# Editing an antibody against an ArnR1-like winged helix-turn-helix protein

A tyrosine, flanked on its helix by a histidine and an arginine, marks the site explored here on an ArnR1-like winged helix-turn-helix domain-containing protein. The binder was an antibody Fv, made of heavy-chain (HC) and light-chain (LC) variable domains. None of these antibodies was made or assayed, so every structure and outcome is computed.

Target sequence: MVLVKHYRSRIRIYFEILETIRLEGRAPPTHILYRANLSHERLQRYLAELKQVGAIEELVEDGRRWYRLTAKGANLLAALRRVIEFMEALGLPC

Starting antibody: VH: EVQLVESGGGLVQPGGSLRLSCAASGFTFSDYVYHWVRQSPGKGLEWVARILVDIGYTRYADSVKGRFTISADTSKNTAYLQMNSLRAEDTAIYYCSRPDIKNGSTMDYWGQGTLVTVSS VL: DIQMTQSPILLSASVGDRVTITCRASQDDEIDVAWYQQRTNGSPRLLIYSSKKLQSGVPSRFSGSRSGTDFTLTISSLQPEDIADYYCQQNDDLPPTFGAGTKVEIK

Here is the predicted structure of the unmutated complex.
Amino acid sequence: MVLVKHYRSRIRIYFEILETIRLEGRAPPTHILYRANLSHERLQRYLAELKQVGAIEELVEDGRRWYRLTAKGANLLAALRRVIEFMEALGLPC
Amino acid sequence: EVQLVESGGGLVQPGGSLRLSCAASGFTFSDYVYHWVRQSPGKGLEWVARILVDIGYTRYADSVKGRFTISADTSKNTAYLQMNSLRAEDTAIYYCSRPDIKNGSTMDYWGQGTLVTVSS
Amino acid sequence: DIQMTQSPILLSASVGDRVTITCRASQDDEIDVAWYQQRTNGSPRLLIYSSKKLQSGVPSRFSGSRSGTDFTLTISSLQPEDIADYYCQQNDDLPPTFGAGTKVEIK
């Protein structure tokens, strides 16, 4: 199989968003955008999806938005990490 | 008003070093990411490095890793590009740039550029 | 790296013409592009972001569109001040990459 280097999978994008939030405890959208390397439009879509399924929650304090993991989000992150680690160990793209 | 002013360009020999500065004004400096983008004759635009200032998170193009260091001094509202082990192919106009909104990813504001010439 | 293949390299047109510049991403249809204008001796100026959205202060004769991995900048009625180089750019995967540019001139 010829691997073509280009975009990250959706699974990896979800992982990188959730991992950013975990590392910081709660993260503003700016940190997520640049640490997960996303455009503004794509970030808004992924955050809406993760919020809708209950993996993250949005906090608004002093006019600033923050995101933190829920318990479901922490479980999702752990599952995604395992999948990604297996894929990488096998040399498969993810 | 948003202003970005690059400085520090000049003529340097291969293997030499140079530090570029991007002085920022008109906004809260630490709220943004800053990019260095270079433009060489005939090649167009090439991204070089970025820094997310408030946490010091840096990323580099492969062509400059290990030779260039991006940094910021919040007390001076200035981003820097330290360029070491310069090569002829690093000859370019160097721009600094930042996005228009805090959580945007575009390069909305650009300085006037500073020319770096690497020639023996 | 995502390669942005821009065409044409040179575009000669008359004032009032509709002109179209195309940029193709090497693969993956989940990216968006930005379009920049650069006049002689000037710095890049953002025209279009998120493939289709007009930046504030940019004339409405500029528009962007997307079809799969093909992205298009259109100037509906070319004006003399539109003589410039134009670049597409993606910033959805690292490193950010630019097209090679299109020089627009008046014939």

Numbering runs sequentially along each chain. Antibody residues carry HC or LC, and residues without a prefix belong to the target.

In the starting model, HC Val33 lay against that tyrosine, Tyr34, while CDR-H2 met His31 and Arg35. LC Glu30 formed salt bridges with Arg10 and Arg42, LC Asp92 with Arg42, and LC Lys53 with Glu41. Each variant was built on and compared with the reference, the best design up to that point.

## HC p.Val33Pro + HC p.Lys102Ser + LC p.Pro96Tyr

This variant ranked worse than the starting design. It could not be placed confidently on the target. Only HC Val33, in CDR-H1, had held a steady contact, against Tyr34. The other edits may have acted indirectly, for instance by removing a proline that constrained CDR-L3, but their effects could not be separated.

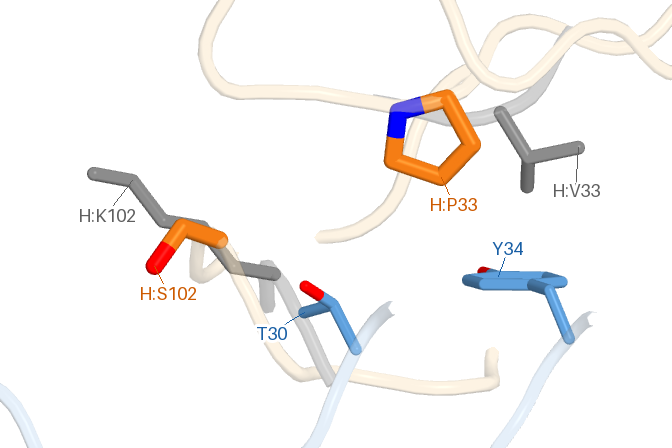
HC p.Val33Pro and HC p.Lys102Ser near Thr30 and Tyr34, with old side chains gray, new ones orange and target residues blue. The close-ups each come from a single predicted structure, whose polar contacts are dashed; only those that persist from model to model count as bonds in the text.

## HC p.Val33Pro + HC p.Asp54Arg + HC p.Ile55Tyr

Together, these edits were predicted to improve binding. HC Pro33 rested against Tyr34, and HC Arg54 preserved the aspartate's hydrogen bond and packing with His31. HC Ile55 had only grazed the target, whereas tyrosine, longer and tipped with a hydroxyl, hydrogen-bonded to Glu24.

HC Tyr32 and HC Pro99 also closed around Tyr34, HC Leu52 shifted from His31 to Arg35, and HC Arg50 lost its bonds to Tyr34 and Asn37. The gain may reflect this whole rearrangement. The variant became the reference.

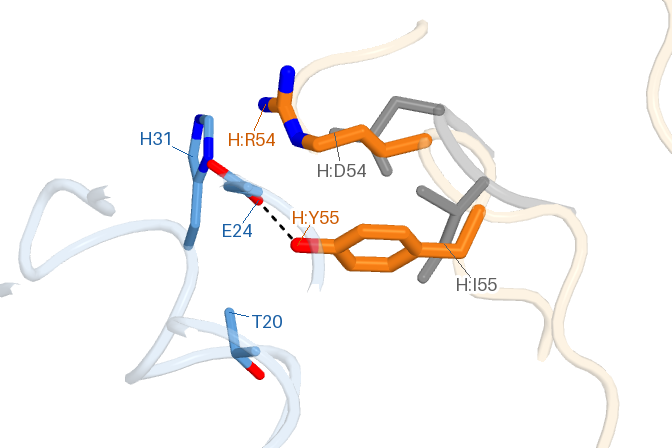
HC p.Ile55Tyr and HC p.Asp54Arg near Thr20, Glu24 and His31, with the old binder laid onto the new pose.

## HC p.Tyr32Trp + LC p.Glu30His

Predicted affinity was far lower for this pair. No reliable pose emerged. HC Tyr32 had leaned on Tyr34, where tryptophan might be too bulky. LC Glu30 had paired with Arg10 and hydrogen-bonded to Tyr46, and histidine could not supply its negative charge.

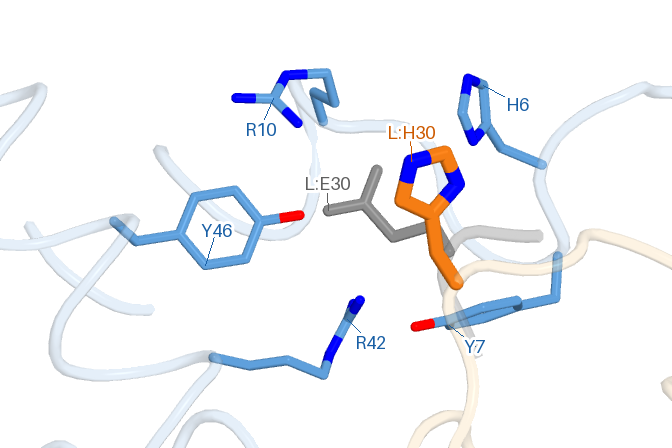
LC p.Glu30His beside His6, Tyr7, Arg10, Arg42 and Tyr46.

## HC p.Tyr57Phe + LC p.Asp93Pro

These edits were predicted to be harmless, ranking about level with the reference. HC Phe57 kept the contact with Arg35 and added Leu23, suggesting that the tyrosine hydroxyl was dispensable. LC Pro93 met Arg8, where the aspartate had only brushed Asn37. Hydrogen bonds also appeared from HC Arg50 to Tyr34 and from LC Asp32 to Ser39, but the extra contacts brought no net gain, and the reference stayed.

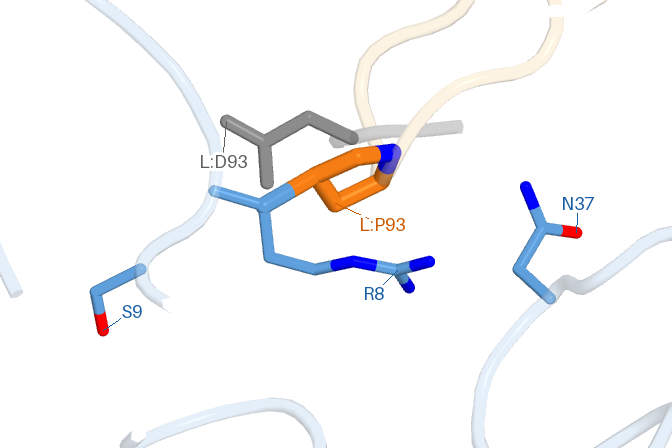
LC p.Asp93Pro with Arg8, Ser9 and Asn37.

## HC p.Arg54Lys + HC p.Tyr57Gly

This CDR-H2 pair was predicted to impair binding. HC Lys54 kept the positive charge but scarcely reached His31, to which arginine had hydrogen-bonded. HC Gly57 lacked the ring that had covered Arg35. In CDR-H3, HC Ile101 also lost its backbone bond to Tyr34, so the heavy chain's hold on this helix seemed to loosen more widely.

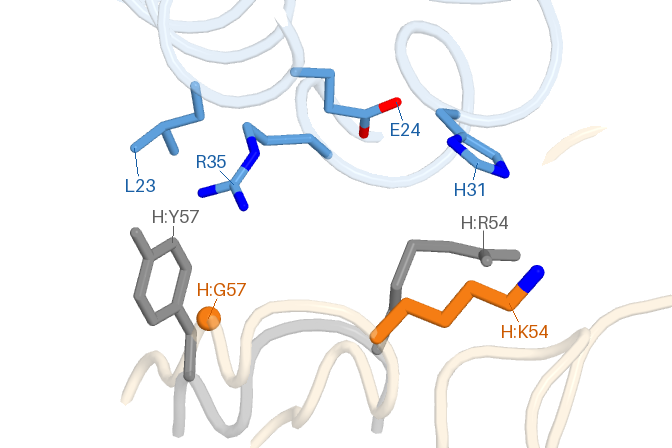
HC p.Arg54Lys and HC p.Tyr57Gly near Leu23, Glu24, His31 and Arg35.

## HC p.Tyr32Glu + HC p.Ile101Thr + HC p.Ser105Thr

The variant ranked far worse, and its position on the target was uncertain. HC Tyr32 and HC Ile101 had both flanked Tyr34, the isoleucine also touching Thr30 and His40. More polar replacements probably suited that packing poorly. HC Ser105 had hydrogen-bonded to the backbone of Leu33 and Leu38, where threonine's extra methyl group may not have fitted.

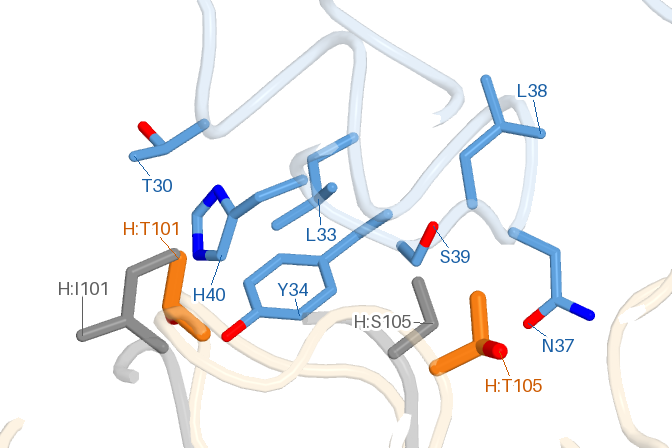
HC p.Ile101Thr and HC p.Ser105Thr near Leu33, Tyr34, Leu38 and His40, with the variant laid onto the earlier design's pose.

## HC p.Ile101Lys + LC p.Asn91Thr

Predicted affinity fell with these edits. HC Lys101 still touched Thr30 but gave up the isoleucine's packing and backbone bonds with Tyr34 and His40. LC Thr91 kept a backbone bond to Asn37 while losing the side-chain one.

HC Ser105 also lost contacts with Leu33, Asn37 and Leu38. New bonds from HC Asp100 to Tyr34 and from HC Asn103 to Leu38 apparently did not compensate for the disturbance to CDR-H3.

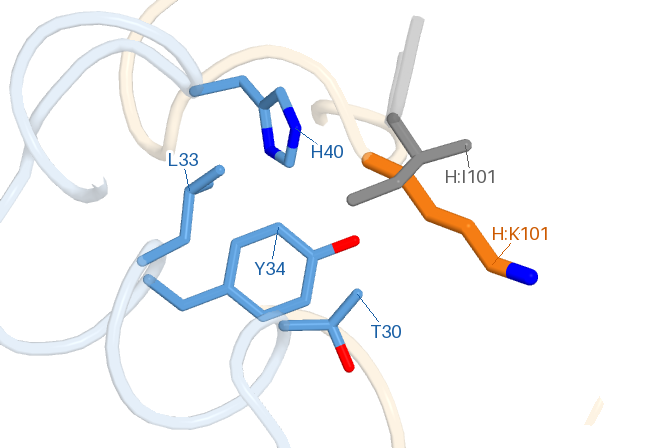
HC p.Ile101Lys with Thr30, Leu33, Tyr34 and His40.

## HC p.Lys102Ser + HC p.Ser105Pro

This pair was predicted to be very harmful, and it yielded no trustworthy complex. HC Lys102 had hardly touched His40, making the proline the likelier cause. Proline has neither a hydroxyl nor a backbone NH, so it could not reproduce the hydrogen bonding of HC Ser105 to Leu33 and Leu38.

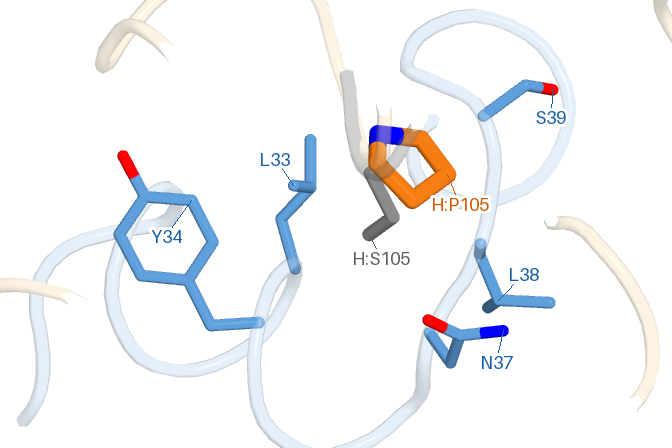
HC p.Ser105Pro beside Leu33, Tyr34, Asn37, Leu38 and Ser39.

## HC p.Pro33Met + LC p.Asp28Asn

With these edits, the antibody ranked far below the reference. Its binding mode was unresolved. LC Asp28 had no persistent target contact in the reference, while HC Pro33 sat against Tyr34. A space that had accepted valine and proline may have been too tight for methionine, although the lost LC charge could also have mattered.

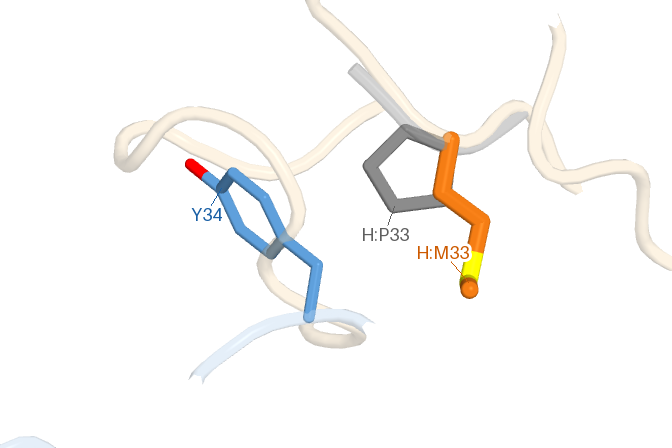
HC p.Pro33Met near Tyr34, with the variant laid onto the earlier design's pose.

## HC p.Tyr32Phe + LC p.Asp32Glu

Predicted affinity was higher for this variant. HC Phe32 maintained the contact with Tyr34 without a hydroxyl. LC Asp32 had made no steady contact, but glutamate, one methylene longer, hydrogen-bonded to Ser39 and lay against Arg42. That reach plausibly helped, despite bringing a negative charge close to Glu41. Both edits were carried forward in the new reference.

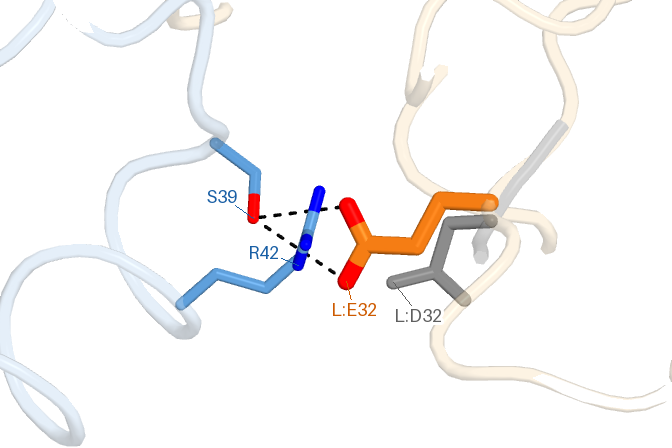
LC p.Asp32Glu with Ser39 and Arg42.

## HC p.Arg54Leu + LC p.Asp92Gln

These edits left predicted affinity about unchanged and were not kept. HC Leu54 still touched His31, though without a hydrogen bond, and LC Gln92 exchanged the salt bridge with Arg42 for a backbone bond. Elsewhere, LC Asp29 gained a salt bridge with Arg10, and HC Ile101 lost its packing against Tyr34. Neither original charge appeared essential, though gains may have masked losses.

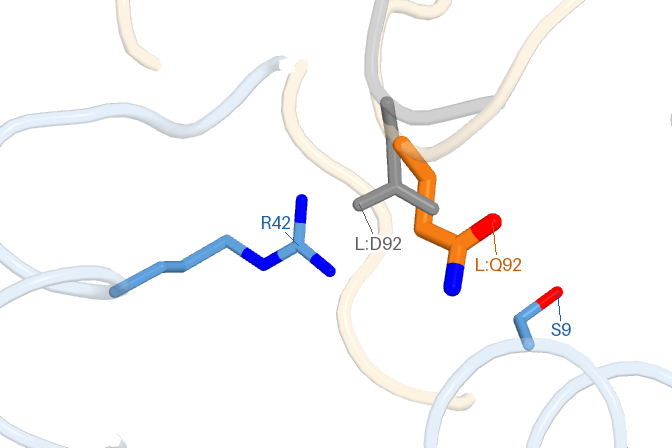
LC p.Asp92Gln near Ser9 and Arg42.

## HC p.Gly104Tyr + LC p.Asn91Leu

This combination was predicted to impair binding severely. The model found no convincing placement. HC Gly104 had skimmed Leu33, Tyr34, Leu38 and His40, probably leaving little room for a ring. Leucine at LC position 91 could not replace the asparagine's side-chain hydrogen bond to Asn37.

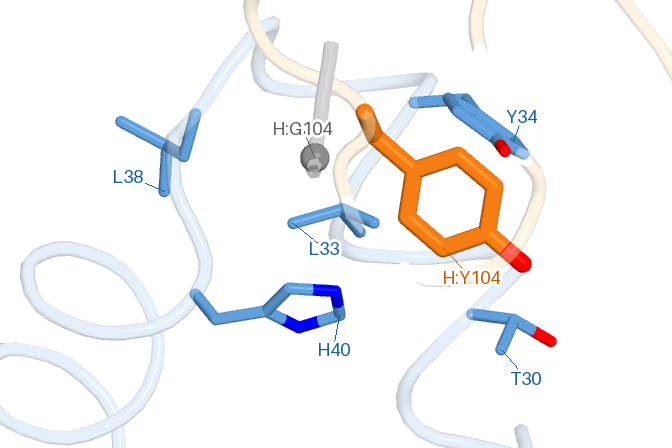
HC p.Gly104Tyr among Thr30, Leu33, Tyr34, Leu38 and His40, with the variant laid onto the earlier design's pose.

## LC p.Glu30Leu + LC p.Ser50Ala

The variant ranked worse. LC Glu30 had formed a salt bridge with Arg42 and both packed against and hydrogen-bonded to Tyr46, whereas leucine held no lasting contact. LC Ala50 gave up only a glancing approach to Ser39. As with the earlier histidine, losing the carboxylate beside the target's arginines was a plausible cause.

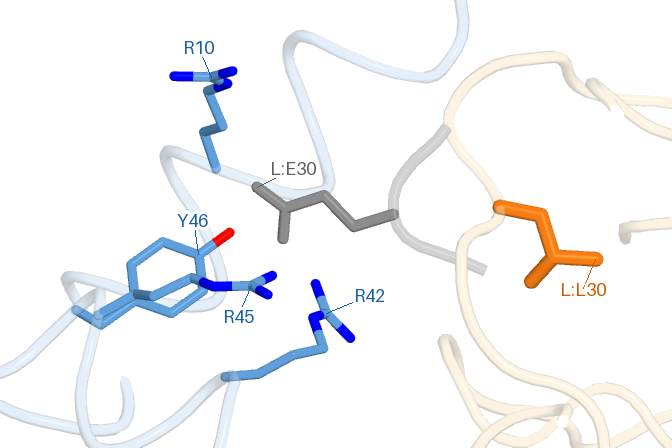
LC p.Glu30Leu near Arg10, Arg42, Arg45 and Tyr46.

## HC p.Asn103Val + LC p.Asp92Val

This pair was predicted to be helpful. LC Val92 surrendered the salt bridge with Arg42 but nestled against Tyr7 and made backbone hydrogen bonds to Arg8 and Arg42. LC Asp29 gained a salt bridge with Arg10, and HC Tyr55 met Arg35.

Glutamine had also made the Arg42 backbone bond without an overall gain, so valine's fit against Tyr7 may have been the difference. HC position 103 had no steady contact before or after, leaving its contribution unexplained. This variant became the reference.

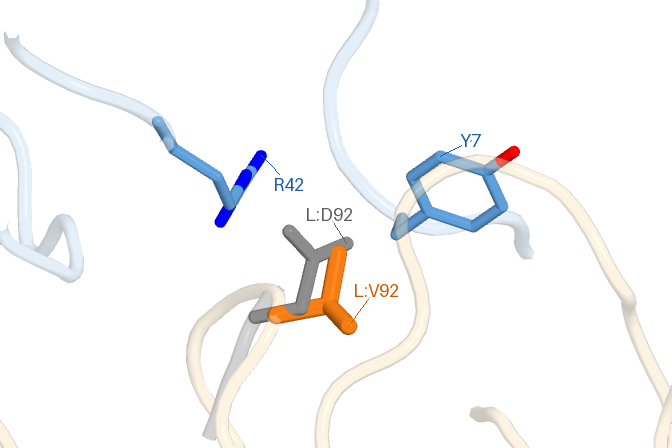
LC p.Asp92Val with Tyr7 and Arg42.

## HC p.Arg54Glu + HC p.Tyr55Ile + LC p.Asn91Thr

Predicted affinity dropped sharply with these edits, and no dependable pose remained. They replaced side chains that had hydrogen-bonded to His31, Glu24 and Asn37, respectively. HC Glu54 might have been repelled by Glu24, but the starting design had docked with both an acid there and HC Ile55, so the combined losses may better explain the result.

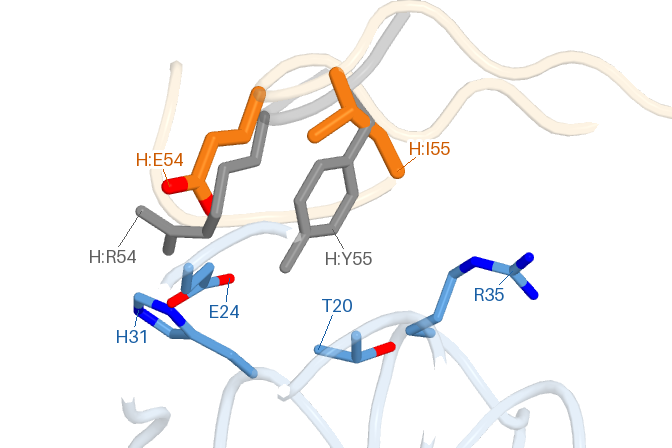
HC p.Tyr55Ile and HC p.Arg54Glu near Thr20, Glu24, His31 and Arg35, with the variant laid onto the earlier design's pose.

## HC p.Asp100Phe + LC p.Leu94Gly

This variant ranked much worse and could not be docked with confidence. LC Gly94 removed the side chain that had rested on Asn37 and probably made CDR-L3 more flexible. HC Asp100 had only skirted Tyr34, so any harm from phenylalanine may have come through crowding or a change in CDR-H3 shape.

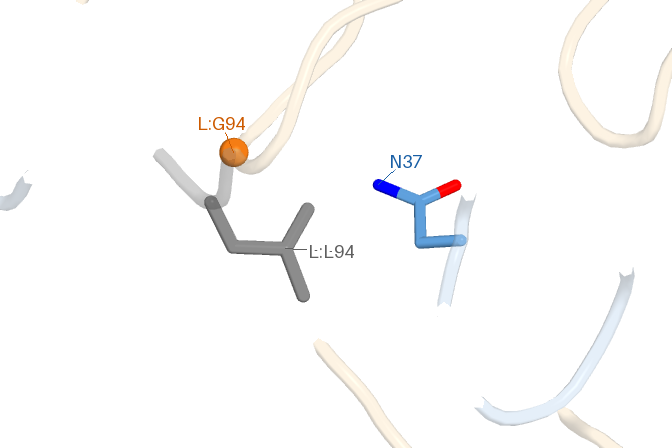
LC p.Leu94Gly beside Asn37.

## HC p.Pro33Phe + HC p.Arg54Glu + HC p.Ile101Val

These edits were predicted to be strongly harmful, leaving the pose in doubt. HC Phe33 added bulk where proline had fitted against Tyr34, HC Val101 shortened a side chain that had touched Thr30 and Tyr34, and HC Glu54 replaced the arginine bonded to His31. All faced the same helix, and none could be blamed alone.

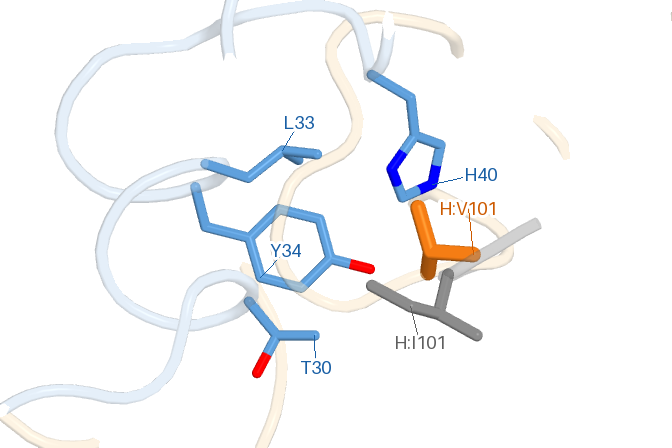
HC p.Ile101Val near Thr30, Leu33, Tyr34 and His40, with the variant laid onto the earlier design's pose.

## The resulting design and what the target wants

The best design carried HC p.Tyr32Phe + HC p.Val33Pro + HC p.Asp54Arg + HC p.Ile55Tyr + HC p.Asn103Val + LC p.Asp32Glu + LC p.Asp92Val. It ranked far better than the start, with a confidently modelled interface.

Final antibody: VH: EVQLVESGGGLVQPGGSLRLSCAASGFTFSDFPYHWVRQSPGKGLEWVARILVRYGYTRYADSVKGRFTISADTSKNTAYLQMNSLRAEDTAIYYCSRPDIKVGSTMDYWGQGTLVTVSS VL: DIQMTQSPILLSASVGDRVTITCRASQDDEIEVAWYQQRTNGSPRLLIYSSKKLQSGVPSRFSGSRSGTDFTLTISSLQPEDIADYYCQQNVDLPPTFGAGTKVEIK

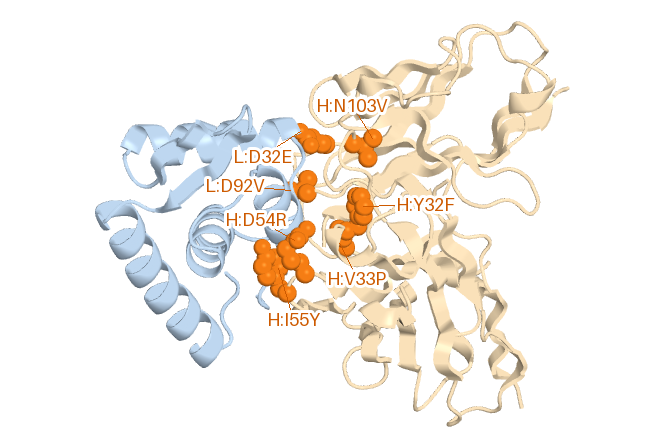
The whole final complex, with the target pale blue, the binder pale orange and side chains that differ from the start as orange spheres.

The predictions favored a close, largely nonpolar enclosure for Tyr34: a six-membered ring at HC 32, a compact residue at HC 33 and isoleucine at HC 101. Nearby, they favored glycine at HC 104 and serine at HC 105 against the target's backbone. In CDR-H2, the preferred set was arginine or possibly leucine at HC 54 against His31, tyrosine at HC 55 reaching Glu24, and an aromatic ring at HC 57 over Arg35.

On the light chain, the predictions favored glutamate at LC 30 for Arg10, Arg42 and Tyr46, glutamate at LC 32 for Ser39, and valine at LC 92 for Tyr7. Asparagine at LC 91 and leucine at LC 94 held Asn37.

Because edits always came in groups, these preferences remain inferences. The predictions argued against extra bulk or charge around Tyr34, larger residues at HC 104 and HC 105, glycine in place of contacting side chains, and loss of the LC Glu30 carboxylate.